The target is Stage 0 sporulation protein A homolog, from Moorellaceae.

Target sequence: MAMRVLIIEDNDLNLELLLAILEQLDLQMELLTATDGRQGWEIFQKEGPDLVFLDMQLPVVDGFILAGRMKQARPQTVIVGITAYAMTGDRERVLASGCDHYLAKPVTPAAVRNCSPRFLGSHKRAIQRPAALINA

Starting antibody Fv, numbered sequentially along each chain: VH: EVQLVESGGGLVQPGGSLRLSCAASGFELSVYQIHWVRQAPGKGLEWVAYIHVILEKTDYADSVKGRFTISADTSKNTAYLQMNSLRAEDTAVYYCARRQSPSGRIGKNGLEYWGQGTLVTVSS VL: DIQMTQSPSSLSASVGDRVTITCRASQDISDYLAWYQQKPGKAPKLLIYSADSLESGVPSRFSGSGSGTDFTLTISSLQPEDFATYYCQQGYSNPWTFGQGTKVEIK

Predicted structure:
Amino acid sequence: MAMRVLIIEDNDLNLELLLAILEQLDLQMELLTATDGRQGWEIFQKEGPDLVFLDMQLPVVDGFILAGRMKQARPQTVIVGITAYAMTGDRERVLASGCDHYLAKPVTPAAVRNCSPRFLGSHKRAIQRPAALINA
Amino acid sequence: EVQLVESGGGLVQPGGSLRLSCAASGFELSVYQIHWVRQAPGKGLEWVAYIHVILEKTDYADSVKGRFTISADTSKNTAYLQMNSLRAEDTAVYYCARRQSPSGRIGKNGLEYWGQGTLVTVSS
Amino acid sequence: DIQMTQSPSSLSASVGDRVTITCRASQDISDYLAWYQQKPGKAPKLLIYSADSLESGVPSRFSGSGSGTDFTLTISSLQPEDFATYYCQQGYSNPWTFGQGTKVEIK
């Protein structure tokens, strides 16, 4: 069974960057995408993802409010907040909103790999891709 | 409005060199895999090389390894195929193509957008 | 390298016919199989990815099936615009490889 991952990000470059990074993890994932908070909330309710990457600065719906709504609706979903501000106060505010983890922009392959054991814990060991799935 | 436009093809003698360009518009090249695929006249498709700039990954078909180099200039949103030590069997139309986004499903390995191709003729 | 063998190499068919093209991989490639259509003087066009998933904008008369080593492209009711050459492609491992092509001609 594939882990269901929702990415909520309004910037196409940031979105495709994270998709490419996540594909490099040697796991089976279904990568759902939303480009604003309203769409993100609709997909979250419909699909019940295991993991959410949430841009904290979204149009229409405040990402901090959205994180709280998602965690209240489905406490078992892991939420990783993504923020442009990695300094004092932003980390604390992101985690206080209901996010379980946080990543600073720009999101890098190294940052995701270093954080991945923490947000993939319950799913990683049950879902493995063959090594040959890593393509060109 | 995703577009790929190849250029730089032409007639070259065996042992010569040529650099092909693949100008991308409507998307950021650096976060997608860009592939080169060639087709000799009247023949089928042959995969040549790919680049993924952000992940710092490249690979080549055995028939071109050591002779061809794929690169990109992100400031120009353009990929390049430097072709050295050209041979008659390198004569083909060269296409650049963008791999599908992995959105929805990991391991989607179709080439979704293609340029119109540029002809390279290697003839003595 | 993974060899991709298409069958048949060519076929003649009439508008309205059901057309089936097969592709065999020399080893298990799971569902990492794509199908392309190519018309003379044009770039290939992606039809099917992941063995059975229809690319956006491709008519529903095209379908794909298979997993592992044996794959099939089906055109349920051939249309005049479907006369072309069709290629399968594995994306399981480098180098990516294509079948030799199947030319679909008007009868």

All structures and binding effects described here are computed predictions rather than measurements.

## Mutant 1: position 109

With heavy-chain Asn109Tyr, the binder is predicted to hold the target far less firmly. Asn109, in CDR-H3, has no stable contact with the target, and the mutant cannot be placed reliably, so contacts do not explain the loss. The bulky ring may disturb the loop's shape. The starting design remains the baseline.

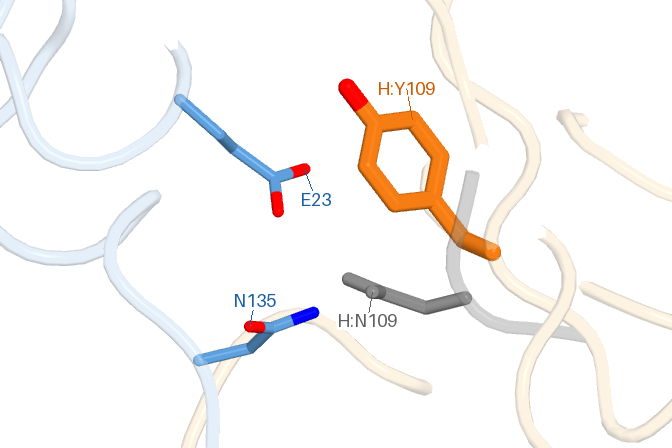
Heavy-chain Asn109Tyr is laid onto the earlier pose near target Glu23 and Asn135, with the old side chain gray, the new one orange and target residues blue. The close-ups each come from a single predicted structure, whose polar contacts are dashed; some don't hold up in repeat predictions, and the text doesn't count them.

## Mutant 2: position 102

For heavy-chain Pro102Leu, predicted binding moves upward. In CDR-H3, Pro102 rests against Leu19 and Glu23 on a target helix. Leucine keeps those contacts, extends to target Glu16 and Ala20, and forms a backbone hydrogen bond to Glu16. Proline lacks the backbone NH that leucine can donate, so the gain plausibly combines that bond with wider nonpolar coverage.

The mutant gives up the heavy-chain Val31 contact with target Leu17, along with hydrogen bonds from heavy-chain Lys57 to target Gln24 and heavy-chain Gly104 to target Leu31. It becomes the baseline.

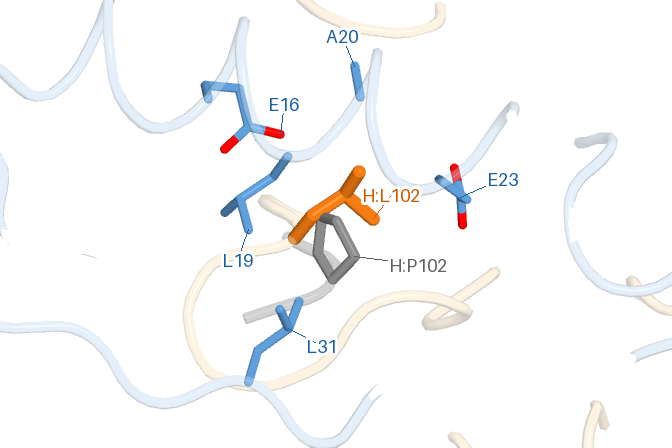
Heavy-chain Pro102Leu is shown with target Glu16, Leu19, Ala20, Glu23 and Leu31.

## Mutant 3: positions 102 and 106

Carrying heavy-chain Leu102Thr + Ile106His, the binder is expected to attach much less firmly. In the baseline, both CDR-H3 residues lie against target Leu19 and Glu23, and Ile106 also reaches Leu31 on a target strand. The mutant has no dependable pose. Two more polar side chains may suit this leucine-rich patch poorly, but neither swap can be blamed alone, and both are dropped.

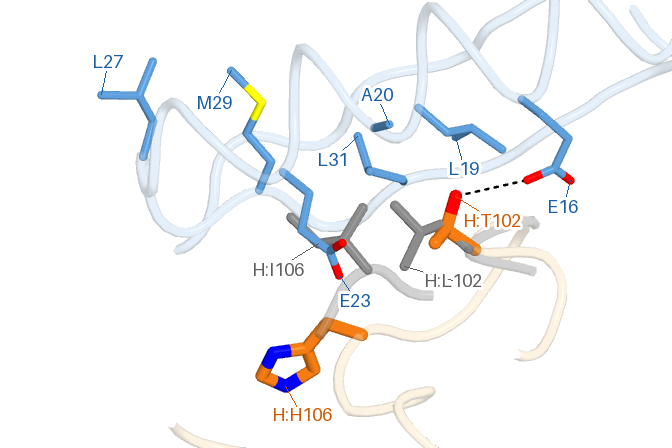
Heavy-chain Leu102Thr + Ile106His is shown with target residues including Glu16, Leu19, Glu23 and Leu31.

## Mutant 4: position 91

The computed binding call for light-chain Gly91Ser is a loss. Gly91, in CDR-L3, only grazes target Ala132 and Asn135, and serine makes no lasting contact. Elsewhere, heavy-chain Leu55 picks up target Pro109 while heavy-chain Leu102 loses target Glu23. The hydroxyl may be awkward to accommodate here, though the contacts offer little explanation. Glycine stays.

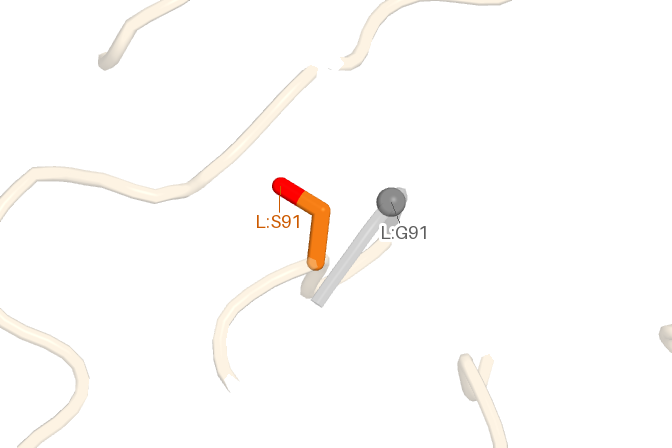
Light-chain Gly91Ser is shown, with no target residue near enough to draw.

## Mutant 5: positions 33 and 106

Where heavy-chain Gln33Glu + Ile106Gly is made, modelled affinity falls sharply. Baseline Gln33, in CDR-H1, touches the target's last residue, Ala136, while Ile106 covers target Leu19, Glu23 and Leu31. No trustworthy complex emerges for the mutant. Glutamate adds a negative charge, and glycine removes a side chain and may loosen CDR-H3. Either could be responsible, and the baseline is unchanged.

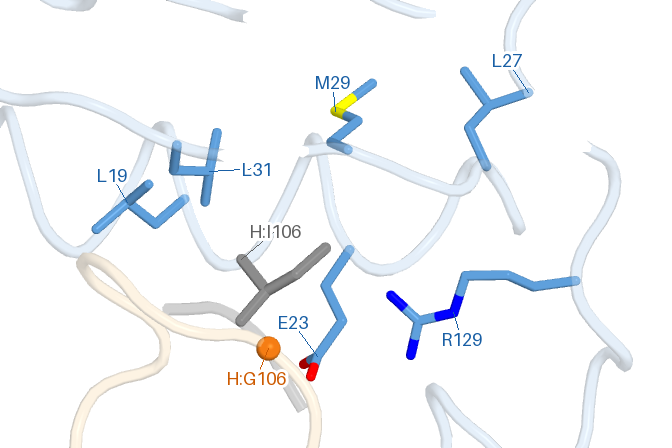
Heavy-chain Ile106Gly is laid onto the earlier pose, with target residues including Leu19, Glu23 and Leu31.

## Mutant 6: positions 33 and 104

With heavy-chain Gln33Val + Gly104Ile, the predicted hold on the target is far weaker. Gln33 meets target Ala136 in the baseline, and Gly104, in CDR-H3, skims target Leu31 and Thr33. The mutant's placement is too uncertain to read contacts from. Valine removes a polar amide, and isoleucine may not tolerate a backbone shape that glycine allows, but these effects cannot be separated. Neither swap is kept.

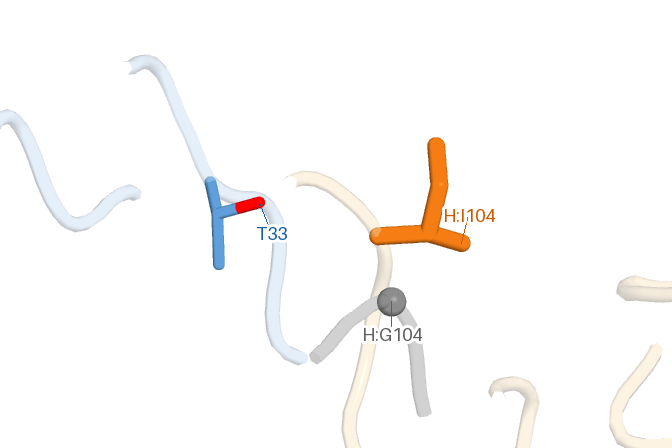
Heavy-chain Gly104Ile is shown with target Thr33.

## Mutant 7: position 50

For heavy-chain Tyr50Gln, the direction of predicted binding is downward. Tyr50, in CDR-H2, lightly touches target Ala136, whereas glutamine has no steady partner. The pose shifts, costing the heavy-chain Val31 contact with target Leu13 and the contacts of heavy-chain Leu102 and Gly107 with target Glu23. The ring may therefore help seat the binder more than its slight contact suggests. Tyrosine is retained.

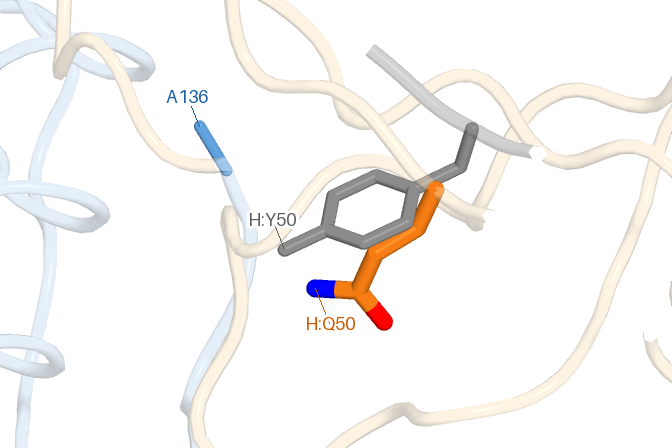
Heavy-chain Tyr50Gln is shown with target Ala136.

## Mutant 8: positions 57 and 94

Carrying heavy-chain Lys57His + light-chain Asn94Arg, the binder is predicted to attach far less firmly. Both original residues are peripheral: Lys57, in CDR-H2, brushes target Gln24, and Asn94, in CDR-L3, brushes target Asn135. The mutant yields no reliable pose, and such light contacts do not account for so large a drop. Arginine might crowd the target's C-terminal end, but it is not tested alone. The baseline stands.

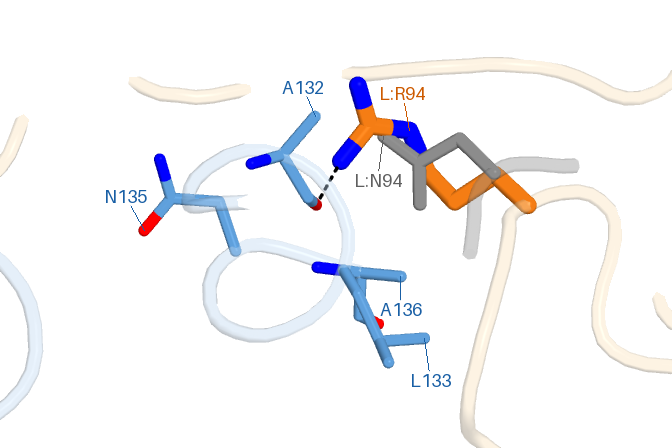
Light-chain Asn94Arg is shown with target Ala132, Leu133, Asn135 and Ala136.

## Mutant 9: positions 103 and 106

The modelled binding call for heavy-chain Ser103Ile + Ile106Trp is a gain. Ser103, in CDR-H3, only skims target Leu15, Glu16, Leu19 and Thr33, while isoleucine settles against target Asp12 and Leu15. At 106, tryptophan keeps target Glu23 and Leu31 and trades Leu19 for Leu22.

Greater nonpolar coverage of the target helix probably outweighs what is lost at target Glu23, namely the heavy-chain Leu102 contact and a backbone hydrogen bond from heavy-chain Gly107. The credit belongs to the pair, and both swaps enter the baseline.

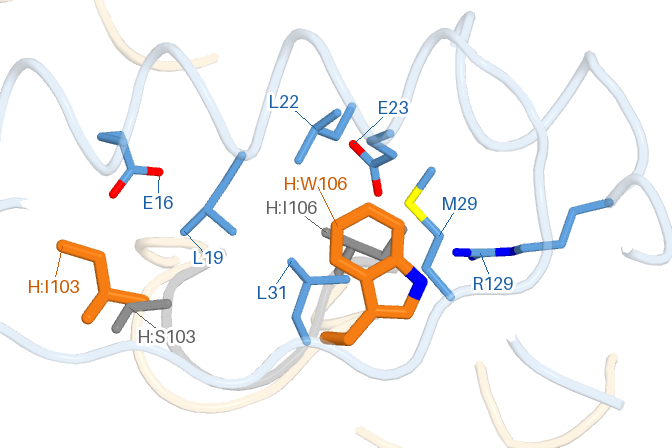
Heavy-chain Ser103Ile + Ile106Trp is shown with target residues including Leu19, Leu22, Glu23 and Leu31.

## Mutant 10: position 108

Where heavy-chain Lys108Arg is made, predicted affinity is essentially preserved. Neither side chain at this CDR-H3 position keeps contact with the target, and the positive charge is conserved, which fits a neutral result. The baseline keeps lysine.

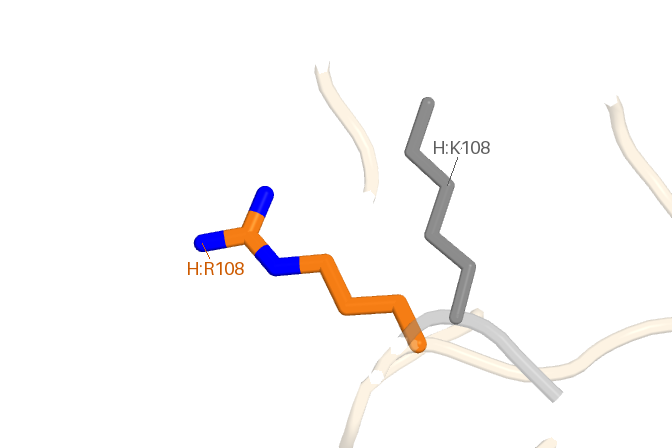
Heavy-chain Lys108Arg is shown, with no target residue within drawing range.

## Mutant 11: position 92

With light-chain Tyr92Arg, the binder is expected to hold the target about as firmly. Tyr92, in CDR-L3, leans on Pro130 in a target loop, and arginine finds no lasting contact to replace this. The ring's contact with proline apparently contributes little. The swap is not carried forward.

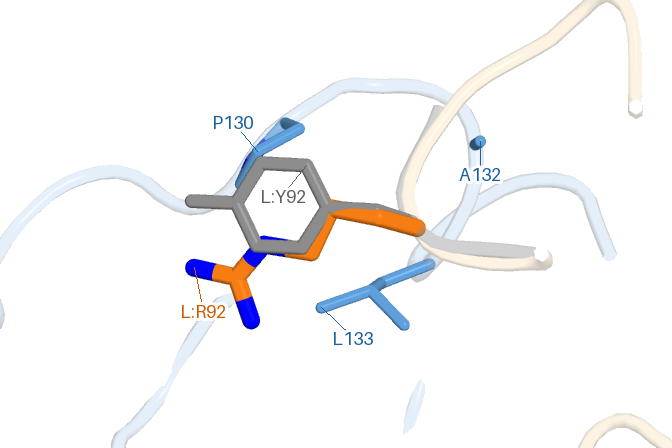
Light-chain Tyr92Arg is shown with target Pro130, Ala132 and Leu133.

## Mutant 12: position 32

For heavy-chain Tyr32Arg, computed binding shows no clear movement. Tyr32, in CDR-H1, lies against target Glu16, and arginine keeps that contact while adding a salt bridge. The pose also shifts: heavy-chain Ile103 gains target Glu16, but heavy-chain Val31 loses target Leu13 and Glu16, and heavy-chain Trp106 loses target Leu22. The lost packing may cancel the benefit of pairing the charges. Tyrosine stays.

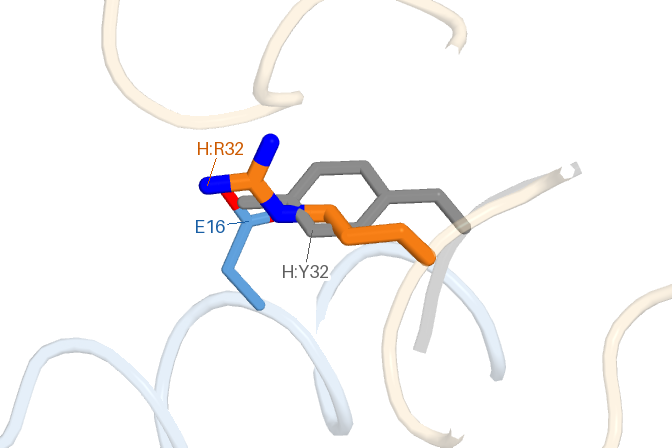
Heavy-chain Tyr32Arg is shown with target Glu16.

## Mutant 13: positions 57 and 106

Carrying heavy-chain Lys57Ser + Trp106Arg, the binder is predicted to attach with roughly equal firmness. Serine only grazes target Gln24, which lysine rests against in this baseline. Arginine keeps none of tryptophan's contacts with target Leu22, Glu23 and Leu31. The pose shifts, and heavy-chain Leu102 gains packing against target Glu16.

The contacts do not readily explain why so little is lost, but tryptophan appears replaceable, at least alongside Ser57. Neither swap is adopted.

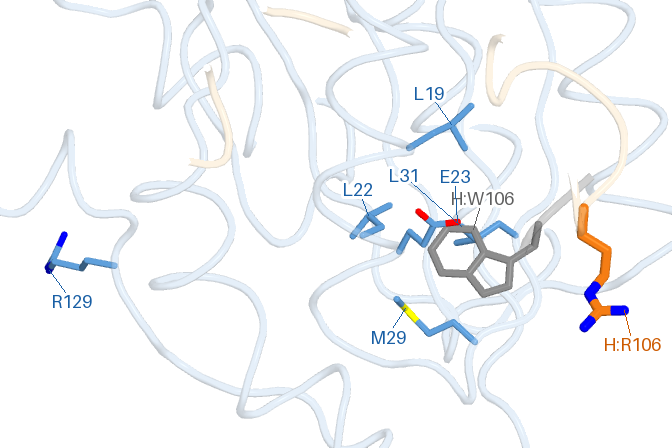
Heavy-chain Trp106Arg is shown with target residues including Leu19, Leu22, Glu23 and Leu31.

## Mutant 14: position 91

The predicted binding call for light-chain Gly91Ala is no real change. Glycine's faint contact with target Leu133 disappears, as does the heavy-chain Val31 contact with target Leu13. A methyl group seems tolerable where serine was not, although the two swaps are made on different baselines. Glycine is retained.

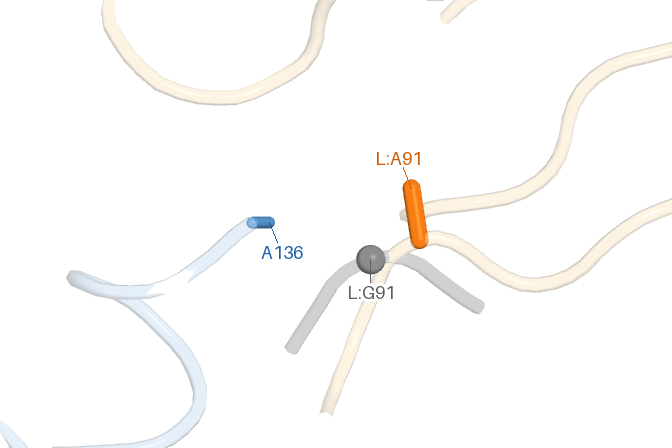
Light-chain Gly91Ala is shown with target Ala136.

## Mutant 15: positions 55 and 99

Where heavy-chain Leu55Ala + Arg99Val is made, predicted affinity drops steeply. Leu55, in CDR-H2, nestles among target Ala20, Ile21, Gln24 and Pro109, and Arg99, in CDR-H3, forms a salt bridge with target Glu23. The mutant cannot be positioned with confidence. Alanine is probably too short to fill leucine's place, and valine cannot pair with a charge, but their separate costs are unknown. Both swaps are discarded.

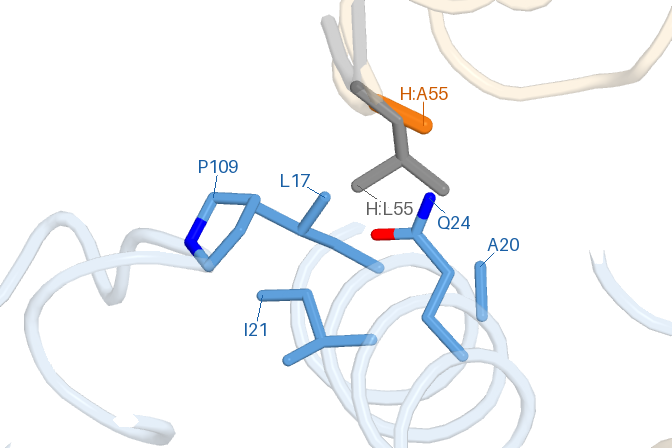
Heavy-chain Leu55Ala is laid onto the earlier pose, with target Leu17, Ala20, Ile21, Gln24 and Pro109.

## Mutant 16: position 54

With heavy-chain Ile54Ser, the binder is predicted to hold the target more firmly. Ile54, in CDR-H2, presses against target Leu17, while serine only brushes Leu17 and target Pro109. Lighter contact does not itself explain a gain. A small polar residue may relieve crowding or suit the loop better. This mutant becomes the baseline.

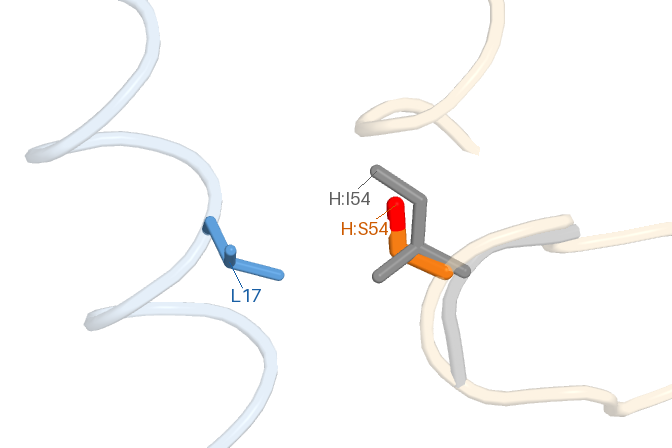
Heavy-chain Ile54Ser is shown with target Leu17.

## Mutant 17: position 102

For heavy-chain Leu102Pro, modelled binding heads steeply downward. Leu102 covers target Leu19 and Ala20 and hydrogen-bonds through its backbone to target Glu16. Restoring proline removes the backbone NH and leaves no credible pose. This agrees with mutant 2, and the large loss suggests that the remodelled loop relies on leucine here. Leucine stays.

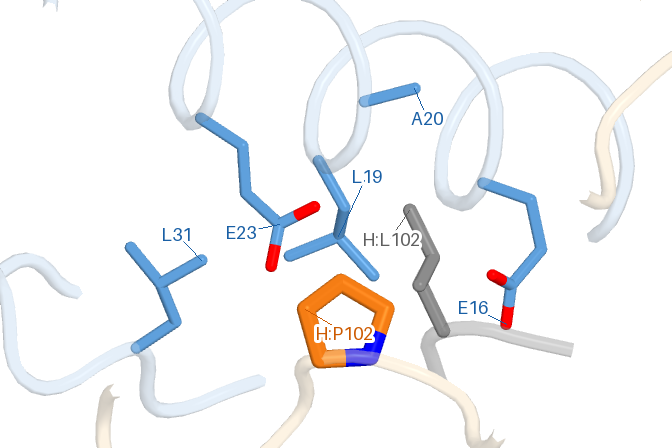
Heavy-chain Leu102Pro is shown with target Glu16, Leu19, Ala20, Glu23 and Leu31.

## The resulting design

The best design overall is mutant 16, carrying heavy-chain Ile54Ser + Pro102Leu + Ser103Ile + Ile106Trp with the light chain unchanged. It is predicted to bind far better than the starting design, and its interface is modelled with confidence.

Final sequence: VH: EVQLVESGGGLVQPGGSLRLSCAASGFELSVYQIHWVRQAPGKGLEWVAYIHVSLEKTDYADSVKGRFTISADTSKNTAYLQMNSLRAEDTAVYYCARRQSLIGRWGKNGLEYWGQGTLVTVSS VL: DIQMTQSPSSLSASVGDRVTITCRASQDISDYLAWYQQKPGKAPKLLIYSADSLESGVPSRFSGSGSGTDFTLTISSLQPEDFATYYCQQGYSNPWTFGQGTKVEIK

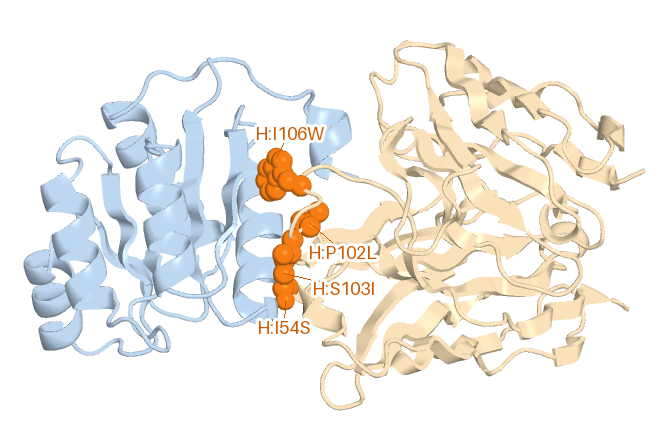
The whole final complex is shown with the target pale blue, the binder pale orange and the side chains that differ from the start as orange spheres.

## What this target wants

The predictions favor nonpolar coverage of the target's helical surface from Asp12 to Gln24, together with polar partners for its glutamates. The best-supported choice is heavy-chain Leu102, which covers target Leu19 and Ala20 and offers a backbone hydrogen bond to Glu16. Heavy-chain Ile103 and Trp106 are favored as a pair, extending coverage to target Asp12, Leu15, Leu22 and Leu31, though tryptophan is not indispensable.

The models also favor keeping heavy-chain Leu55 against target Ala20 and Ile21, and heavy-chain Arg99 paired with target Glu23, although these are only tested together. Heavy-chain Ser101 supplies another hydrogen bond to target Glu16. At heavy-chain 54, small serine is preferred to isoleucine. At heavy-chain 50, tyrosine is preferred to glutamine, and in the final model it hydrogen-bonds to the backbone of target Asn135 and Ala136.

The predictions argue against proline at heavy-chain 102, tyrosine at heavy-chain 109 and serine at light-chain 91. Paired swaps involving heavy-chain Gln33 or Gly104, or light-chain Asn94, also call for caution. Arginine at heavy-chain 32 or 108, or at light-chain 92, brings no predicted benefit, even where it forms a new salt bridge.